Redesigning a nanobody against 4-carboxymuconolactone decarboxylase

Our starting design is a 114-residue nanobody that sits against a mostly helical face of 4-carboxymuconolactone decarboxylase from Paenibacillus. Every structure and binding outcome here is a computer prediction, not a measurement.

The target: MSDSSKELTIAQKNFGDFAPKIVELTDDVLFGDIWKREELSPRDRSLITISSLITGGNTQQLKNHLNLAKQNGLTEEELIEVMTHLAFYAGWPKAMSALTVAKEVFSTEK

The starting nanobody: DVQLQESGGGLVQAGGSLRLSCAASGSTTIFFTMGWWRQAPGKEREFVARINMFGLIRLADSVKGRFTISIDSAENTLALQMNRLKPEDTAVYYCFAFGQDDYWGQGTQVTVSS

Predicted starting complex, target first:
């Protein structure tokens, strides 16, 4: 009996074989070193990361980082304000795409 | 503070399957990476599998094709499906969860008889 809810795409399942170096760097350097460095707080790192994802239009990773940002002390109101602000620097369509993701993420909080 | 609780260990014949679970009690903490290490008697701890918050999976070569790692983010529960078990898989299996702070479980024994 298969459990399709726990299966990842073939790329995700085998990503460590397909692109082993980037997975190693993600786990050991990005998460294990960079995110733990004290030169910027976790809150500030979340702000920078979210701003980059919105500007680049990377909505899939944005979901994960919105939840992490809340853990790191950003409120939903502050995150909406980030998107409002970025409409003027990253462009209206990217800001609206980000707000659509935020609406979905924040509504599943219950 | 986070506490990790493993379950699902036990005795199984070679070729059999087990499913390990690891639950984080009293916490909704988002972790960067969760996974499993194992330690056989008299040996160093050995990496088994991990999954990060992006869903990227890394498996030890010795378990590729036999073990599957997954996470239920709604319950903050990590699972390791172990198929086609070999006597060499006999070990205490430790769950870990790494974020701003790093946590380890107390371990669960898996014994594979020939």
């Amino acid at each position: 009996m298969s459990d399709s809810s726990k299966e990842l795409t073939i790329a995700q399942k085998n990503f460590g074989d397909f692109a082993p170096k980037i997975v190693e760097l993600t786990d050991d350097v990005l998460f294990g070193d960079i995110w733990k460095r004290e030169e910027l707080s976790p809150r500030d790192r979340s702000l920078i990361t979210i701003s980059s994802l919105i500007t680049g239009g990377n909505t899939q990773q944005l979901k994960n980082h919105l939840n992490l940002a809340k853990q790191n002390g950003l409120t939903e109101e502050e995150l909406i304000e980030v998107m409002t602000h970025l409409a003027f620097y990253a462009g209206w369509p990217k800001a609206m795409s980000a707000l659509t993701v935020a609406k979905e993420v924040f509504s599943t909080e219950k | 503070d986070v506490q990790l609780q493993e379950s699902g260990g036990g005795l199984v014949q070679a070729g059999g399957s087990l499913r390990l679970s690891c639950a984080a009690s009293g916490s909704t903490t988002i972790f960067f990476t969760m996974g499993w290490w194992r330690q056989a008697p008299g040996k160093e701890r050995e990496f088994v599998a991990r999954i990060n918050m992006f869903g990227l999976i890394r498996l030890a070569d010795s378990v590729k094709g036999r073990f599957t790692i997954s996470i239920d983010s709604a319950e903050n529960t990590l699972a390791l499906q172990m198929n086609r078990l070999k006597p060499e898989d006999t070990a205490v299996y430790y769950c870990f969860a790494f974020g701003q702070d790093d946590y380890w479980g107390q371990g669960t024994q898996v014994t594979v008889s020939s």

Numbering runs sequentially along each chain, not by an antibody scheme. CDR2 supplies much of the interface: binder M53 and F54 lie against target F31 and its neighbours, while binder R50 and N52 engage target D27. CDR1 reaches target W35, L68 and Q71, and CDR3 meets target W35 and K36. Each step mutates the best design so far, the incumbent, and its mutations are carried forward only if the prediction improves.

1. Binder F32 rests on target F31, W35 and L68, binder R50 forms salt bridges with target D27 and D28, and binder L56 touches target F15 and V23. Would a variant with F32P, R50W and L56F be preferred? No, the incumbent is predicted to bind far better. The variant has no reliable placement. Losing both an aromatic ring and a charge partner could explain this, though no single mutation can be blamed.

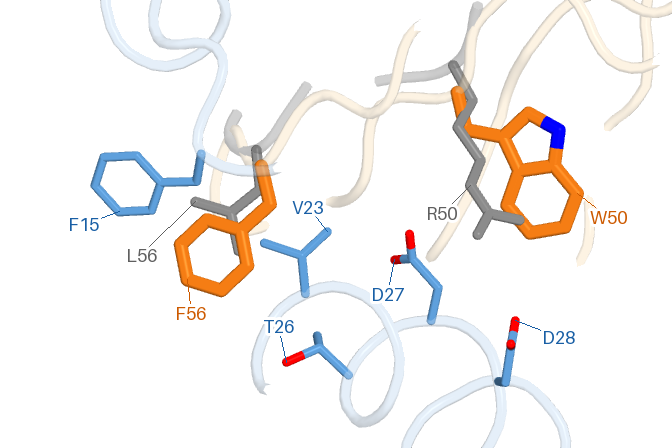
L56F and R50W near target F15, V23, D27 and D28, with old side chains gray, new ones orange and target residues blue. Here and below, any dashes link polar atoms that lie close in one sampled model; the text follows the consensus of the predictions, so the two can differ.

2. Binder M53 nestles among target F31, N64, H65 and L68, and the backbone of binder G99 hydrogen-bonds to target K36. Is binding preserved, improved or reduced after M53Y and G99Q? Sharply reduced, in the prediction, with no dependable pose. Perhaps a rigid tyrosine cannot fit where methionine bends, although the glutamine may contribute.

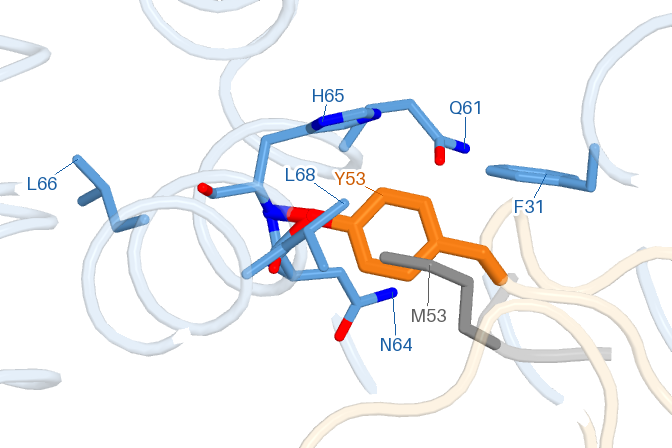
M53Y among target F31, N64, H65 and L68.

3. Binder T28 only grazes target Q71, and binder F98 has no steady partner. Would T28A with F98E be a step backward? No, a predicted step forward, and both are kept. Binder E98 forms a salt bridge with target K36, A28 settles against target Q71, and the backbone of binder T29 bonds to that glutamine too. Binder G99 loses its bond to target K36, and F32 slips off target L68. The new charge pair and the closer fit at the glutamine plausibly outweigh those losses.

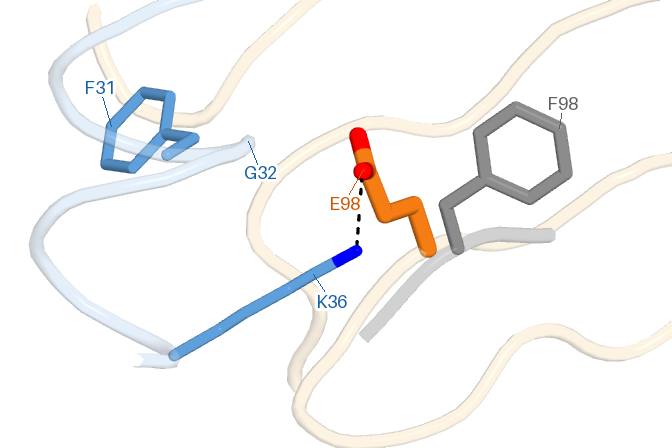
F98E beside target F31, G32 and K36.

4. Binder I30 leans on target N67 and L68, while binder R50 lies against target D27 and pairs with its charge. Do I30V and R50K make a tighter or a looser binder? Tighter, as modelled, and this becomes the incumbent. V30 keeps the same partners and K50 retains the salt bridge. Elsewhere, binder I51 and I57 meet target Q12, and binder G55 gains a backbone hydrogen bond with target K13. The smaller side chains may let CDR2 settle against that target loop.

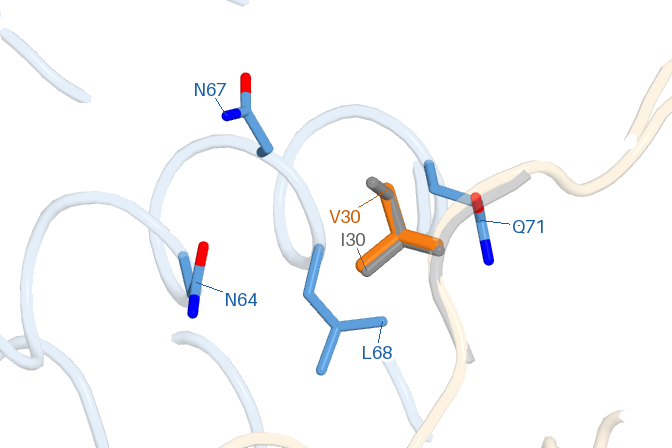
I30V beside target N64, N67, L68 and Q71.

5. Binder F32 touches target F31 and W35, binder K50 pairs with target D27, and binder M53 sits between target F31, N64, H65 and L68. Do F32D, K50R and M53L leave binding increased, decreased or unchanged? Greatly decreased, by prediction, and no convincing complex emerges. Arginine served at position 50 before, so suspicion falls on placing a carboxylate against aromatic rings, or on the branched leucine.

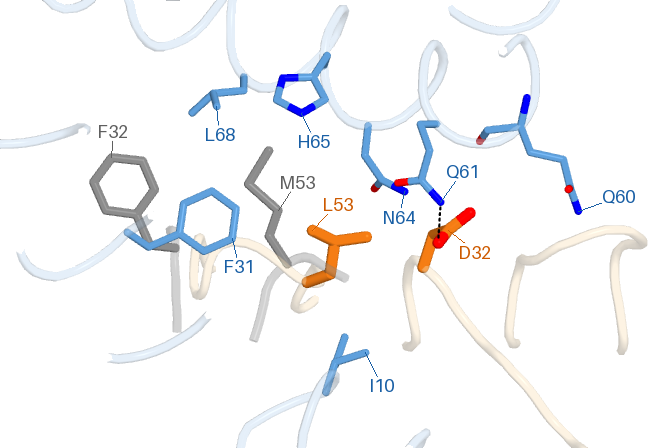
M53L and F32D near target F31, N64, H65 and L68.

6. Binder F54 covers target T26, L30, F31 and Q61, and binder R58 touches target V23 and E24 while pairing with target D27. Would F54L with R58K be preferred over the incumbent? No; neither design is predicted to bind better, so the incumbent stays. L54 gives up target L30, and K58 merely brushes target N14. Apparently both the ring and this salt bridge can be spared.

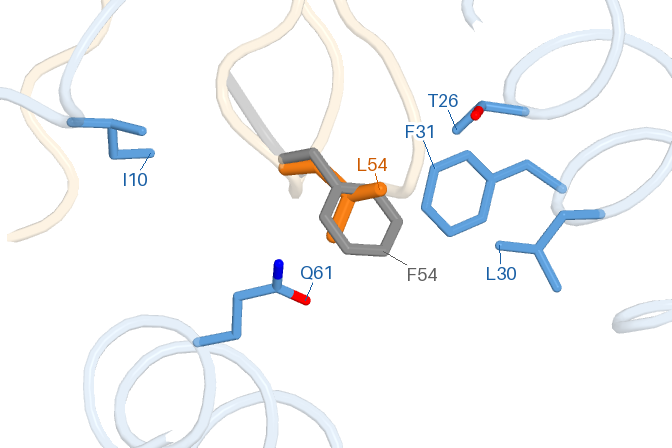
F54L beside target T26, L30, F31 and Q61.

7. Binder T29 and G55 make backbone hydrogen bonds to target Q71 and K13, respectively. Is binding preserved, improved or reduced following T29R and G55N? Predicted binding is reduced. R29 keeps its bond, but N55 has no steady contact, and binder I51 and I71 let go of target Q12. A likely cause is that CDR2 loosens from the target loop and gains nothing in return.

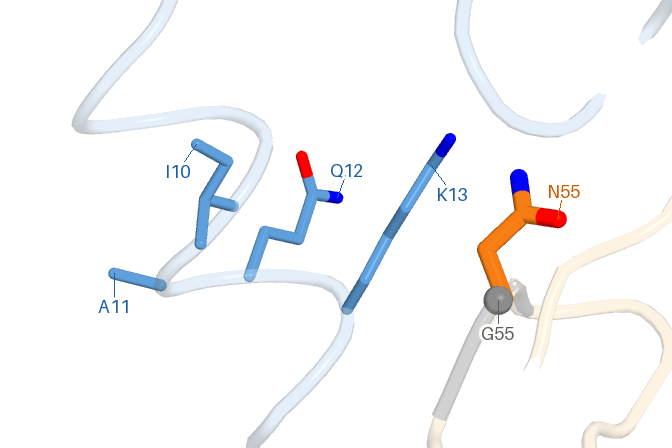
G55N beside target I10, A11, Q12 and K13.

8. Binder F32 lies on target F31 and W35, and binder G55 bonds to the backbone of target K13. Would F32M with G55Q set the design back? Yes, computed binding worsens. M32 keeps the same partners, but Q55 finds no lasting one. Binder I51 and I71 leave target Q12, and binder I57 loses its backbone bond to target K13. A new salt bridge from binder R58 to target D28 seems too little compensation.

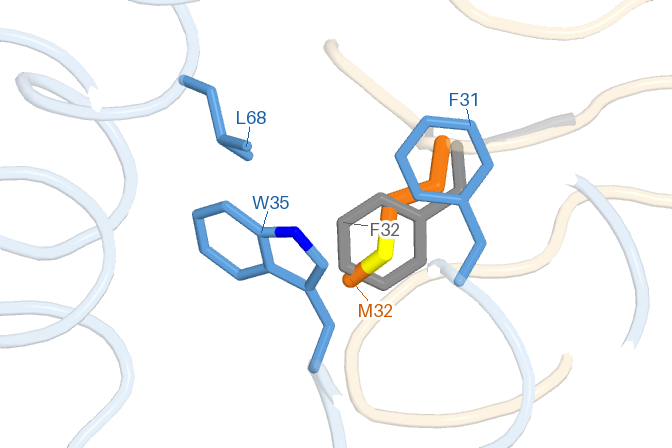
F32M against target F31, W35 and L68.

9. Binder T29 bonds to target Q71, binder G55 and I57 both bond to the backbone of target K13, and I57 also lies along target Q12 to N14. With T29L, G55R and I57E, is the binder tighter or looser? Far looser, the prediction says, and its position is uncertain. Putting charged side chains at 55 and 57 may disrupt the pairing with the target loop.

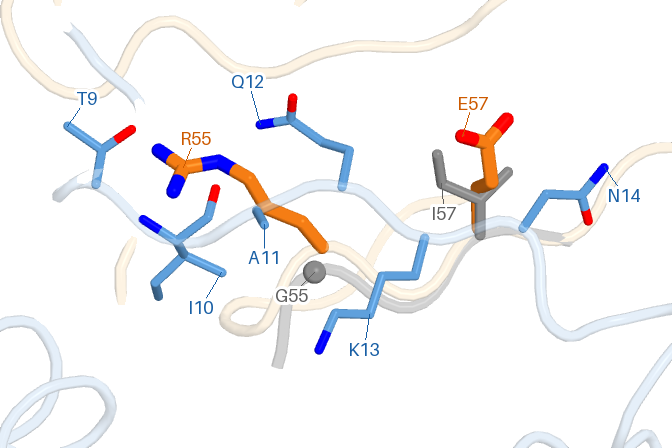
I57E and G55R near target Q12, K13 and N14, with the variant laid onto the earlier design's pose.

10. Binder F32 contacts target F31 and W35, while binder T33 skims target D27 and F31, and binder G99 hardly reaches target K36. Is binding increased, decreased or unchanged by F32Y, T33I and G99L? Increased, as computed, and all three enter the incumbent. Y32 adds target L68, and I33 rests firmly on target D27 and F31. L99 makes only glancing contact, and binder Q100 loses its hydrogen bond to target W35. Fuller coverage around target F31 is the likely benefit, though the mutations are not tested separately.

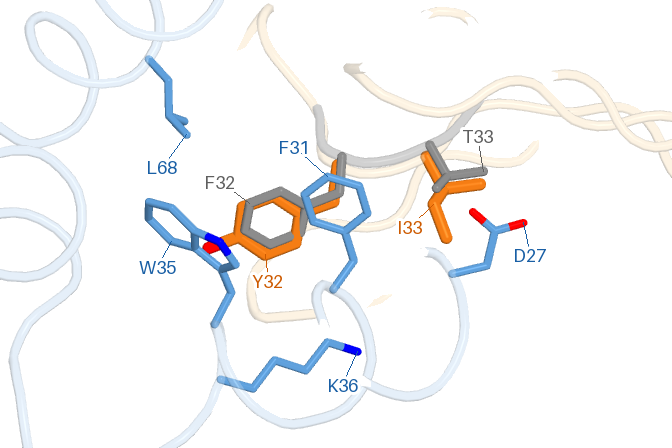
F32Y and T33I near target D27, F31, W35 and L68.

11. Binder S27 grazes target Q71, binder Y32 covers target F31, W35 and L68, and binder N52 touches target F31 while hydrogen-bonding to target D27. Would a variant with S27I, Y32A and N52Q be preferred? No, the incumbent is expected to bind far better. The variant cannot be placed with confidence. Alanine probably leaves the hydrophobic patch uncovered, and glutamine may be too long to reproduce the asparagine's bond.

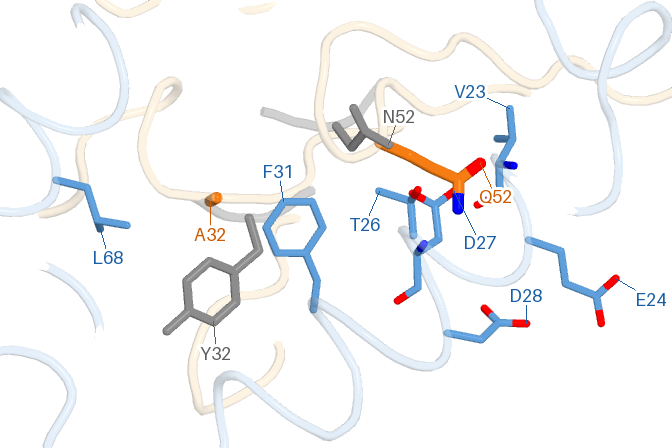
Y32A and N52Q near target D27, F31 and L68, with the variant overlaid on the earlier design's pose.

12. Binder L99 lightly touches target K36 and Q71, and binder D102, originally in a salt bridge with target K36, now only brushes it. Do L99F and D102T preserve, improve or reduce binding? They reduce it, in the model. F99 gains real contact with target L68 and Q71, while T102 has no steady partner. The contacts alone do not explain the loss, though removing a negative charge near the lysine might.

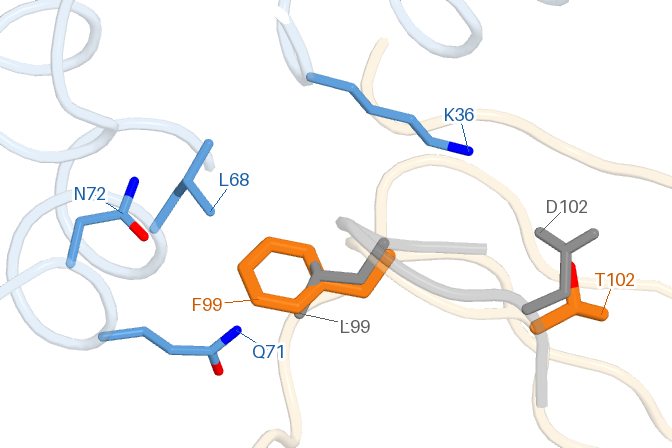
L99F and D102T near target K36, L68 and Q71.

13. Binder Q100 is in faint contact with target W35, K36 and P42, as binder D102 is with target K36. Would Q100T with D102G be a step backward? Yes, predicted binding worsens. T100 just reaches target K36, and G102 holds nothing. Both variants that remove D102 fare worse, which suggests a longer-range attraction to the lysine, but each carries another mutation.

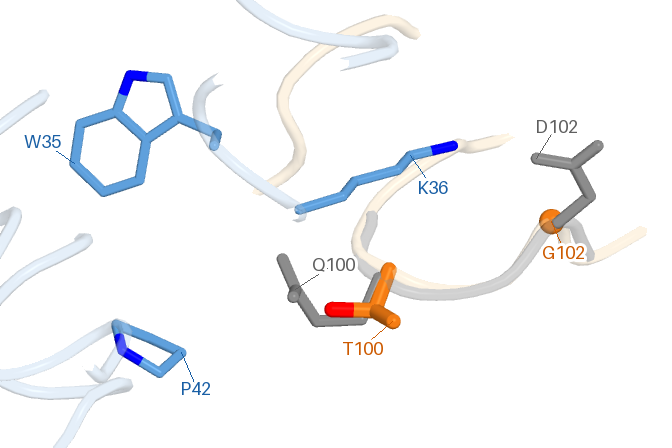
Q100T and D102G near target W35, K36 and P42.

14. Binder I51 touches target Q12, binder N52 engages target D27 and F31, and binder F54 lies against target T26, L30, F31 and Q61. Is the variant with I51M, N52T and F54R tighter or looser than the incumbent? Much looser, as predicted, with no trustworthy pose to inspect. Arginine would bring charge into a largely nonpolar site, and threonine may miss the hydrogen bond to target D27.

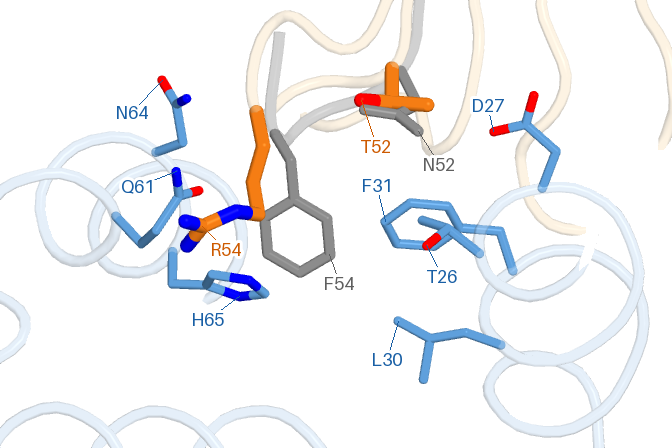
F54R and N52T near target T26, D27, L30 and F31, with the variant placed on the earlier design's pose.

15. Binder V30 sits against target N67, L68 and Q71, and binder L56 against target F15 and V23. Do V30F and L56S leave binding increased, decreased or unchanged? About unchanged in the prediction, so neither is kept. F30 reaches target N64 and retains its backbone bond to target Q71, while S56 hydrogen-bonds to the backbone of target F15. Such gains may balance the losses, which include the salt bridge from binder K50 to target D27.

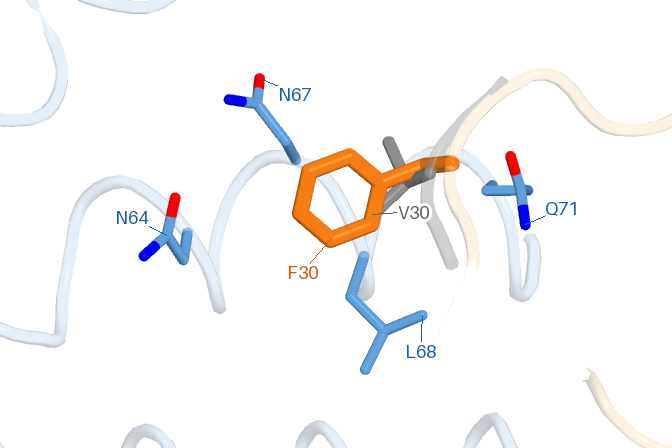
V30F beside target N64, N67, L68 and Q71.

16. Binder F54 rests on target T26, L30, F31 and Q61, and binder G55 pairs with the backbone of target K13. Would F54L with G55D be preferred? No; their modelled binding is about equal, and the incumbent stays. L54 again drops target L30. The backbone bond at binder position 55 and contacts with target Q12 disappear, but D55 lies against target K13 and binder T68 meets target I10. An acid beside that lysine may compensate in a way asparagine and glutamine cannot.

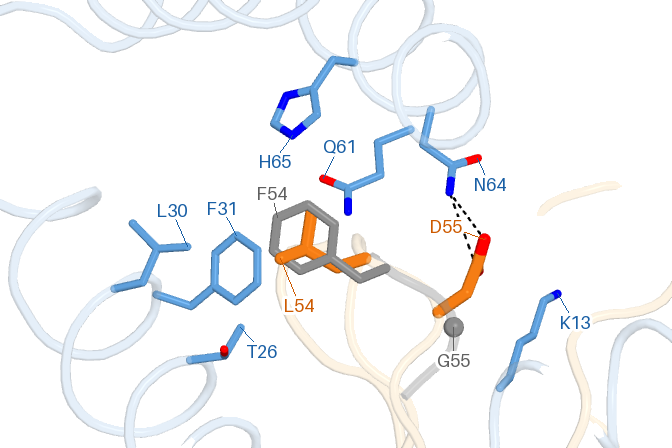
F54L and G55D near target K13, T26, L30, F31 and Q61.

The best design overall comes from step 10 and carries T28A, I30V, F32Y, T33I, R50K, F98E and G99L. It is predicted to bind far better than the start, with a confidently modelled interface.

Its sequence: DVQLQESGGGLVQAGGSLRLSCAASGSATVFYIMGWWRQAPGKEREFVAKINMFGLIRLADSVKGRFTISIDSAENTLALQMNRLKPEDTAVYYCFAELQDDYWGQGTQVTVSS

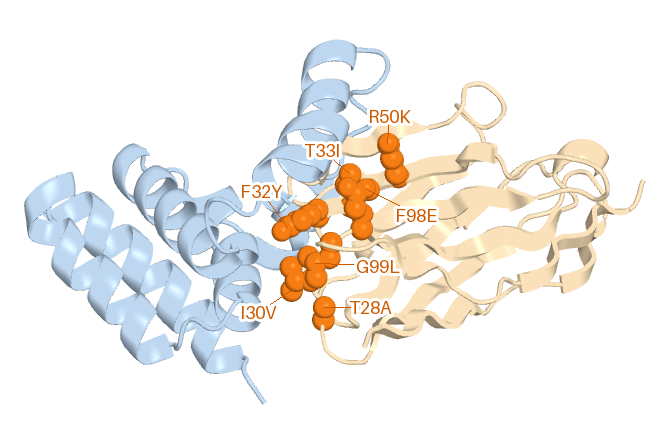
The whole final complex, with the target pale blue, the binder pale orange and side chains that differ from the start as orange spheres.

So what does this target want? The predictions favor hydrophobic cover around target F31, W35 and L68: an aromatic ring at binder position 32, isoleucine at 33, methionine at 53, and phenylalanine or leucine at 54. Around that core they favor complementary polar groups, with binder K50 and N52 facing target D27, and acids at binder 98 and probably 102 near target K36. Backbone hydrogen bonds hold the edges, from binder 29 and 30 to target Q71, and from binder G55 and I57 to the loop around target K13. Binder positions 30 and 56 appear more accommodating.

The cautions are inferred from mutations made in combination. The predictions disfavor proline, alanine or aspartate at binder 32, tyrosine or leucine at 53, arginine at 54, and replacing N52 or D102. They also disfavor side chains at binder 55 that break the backbone pairing without offering the target loop anything in exchange.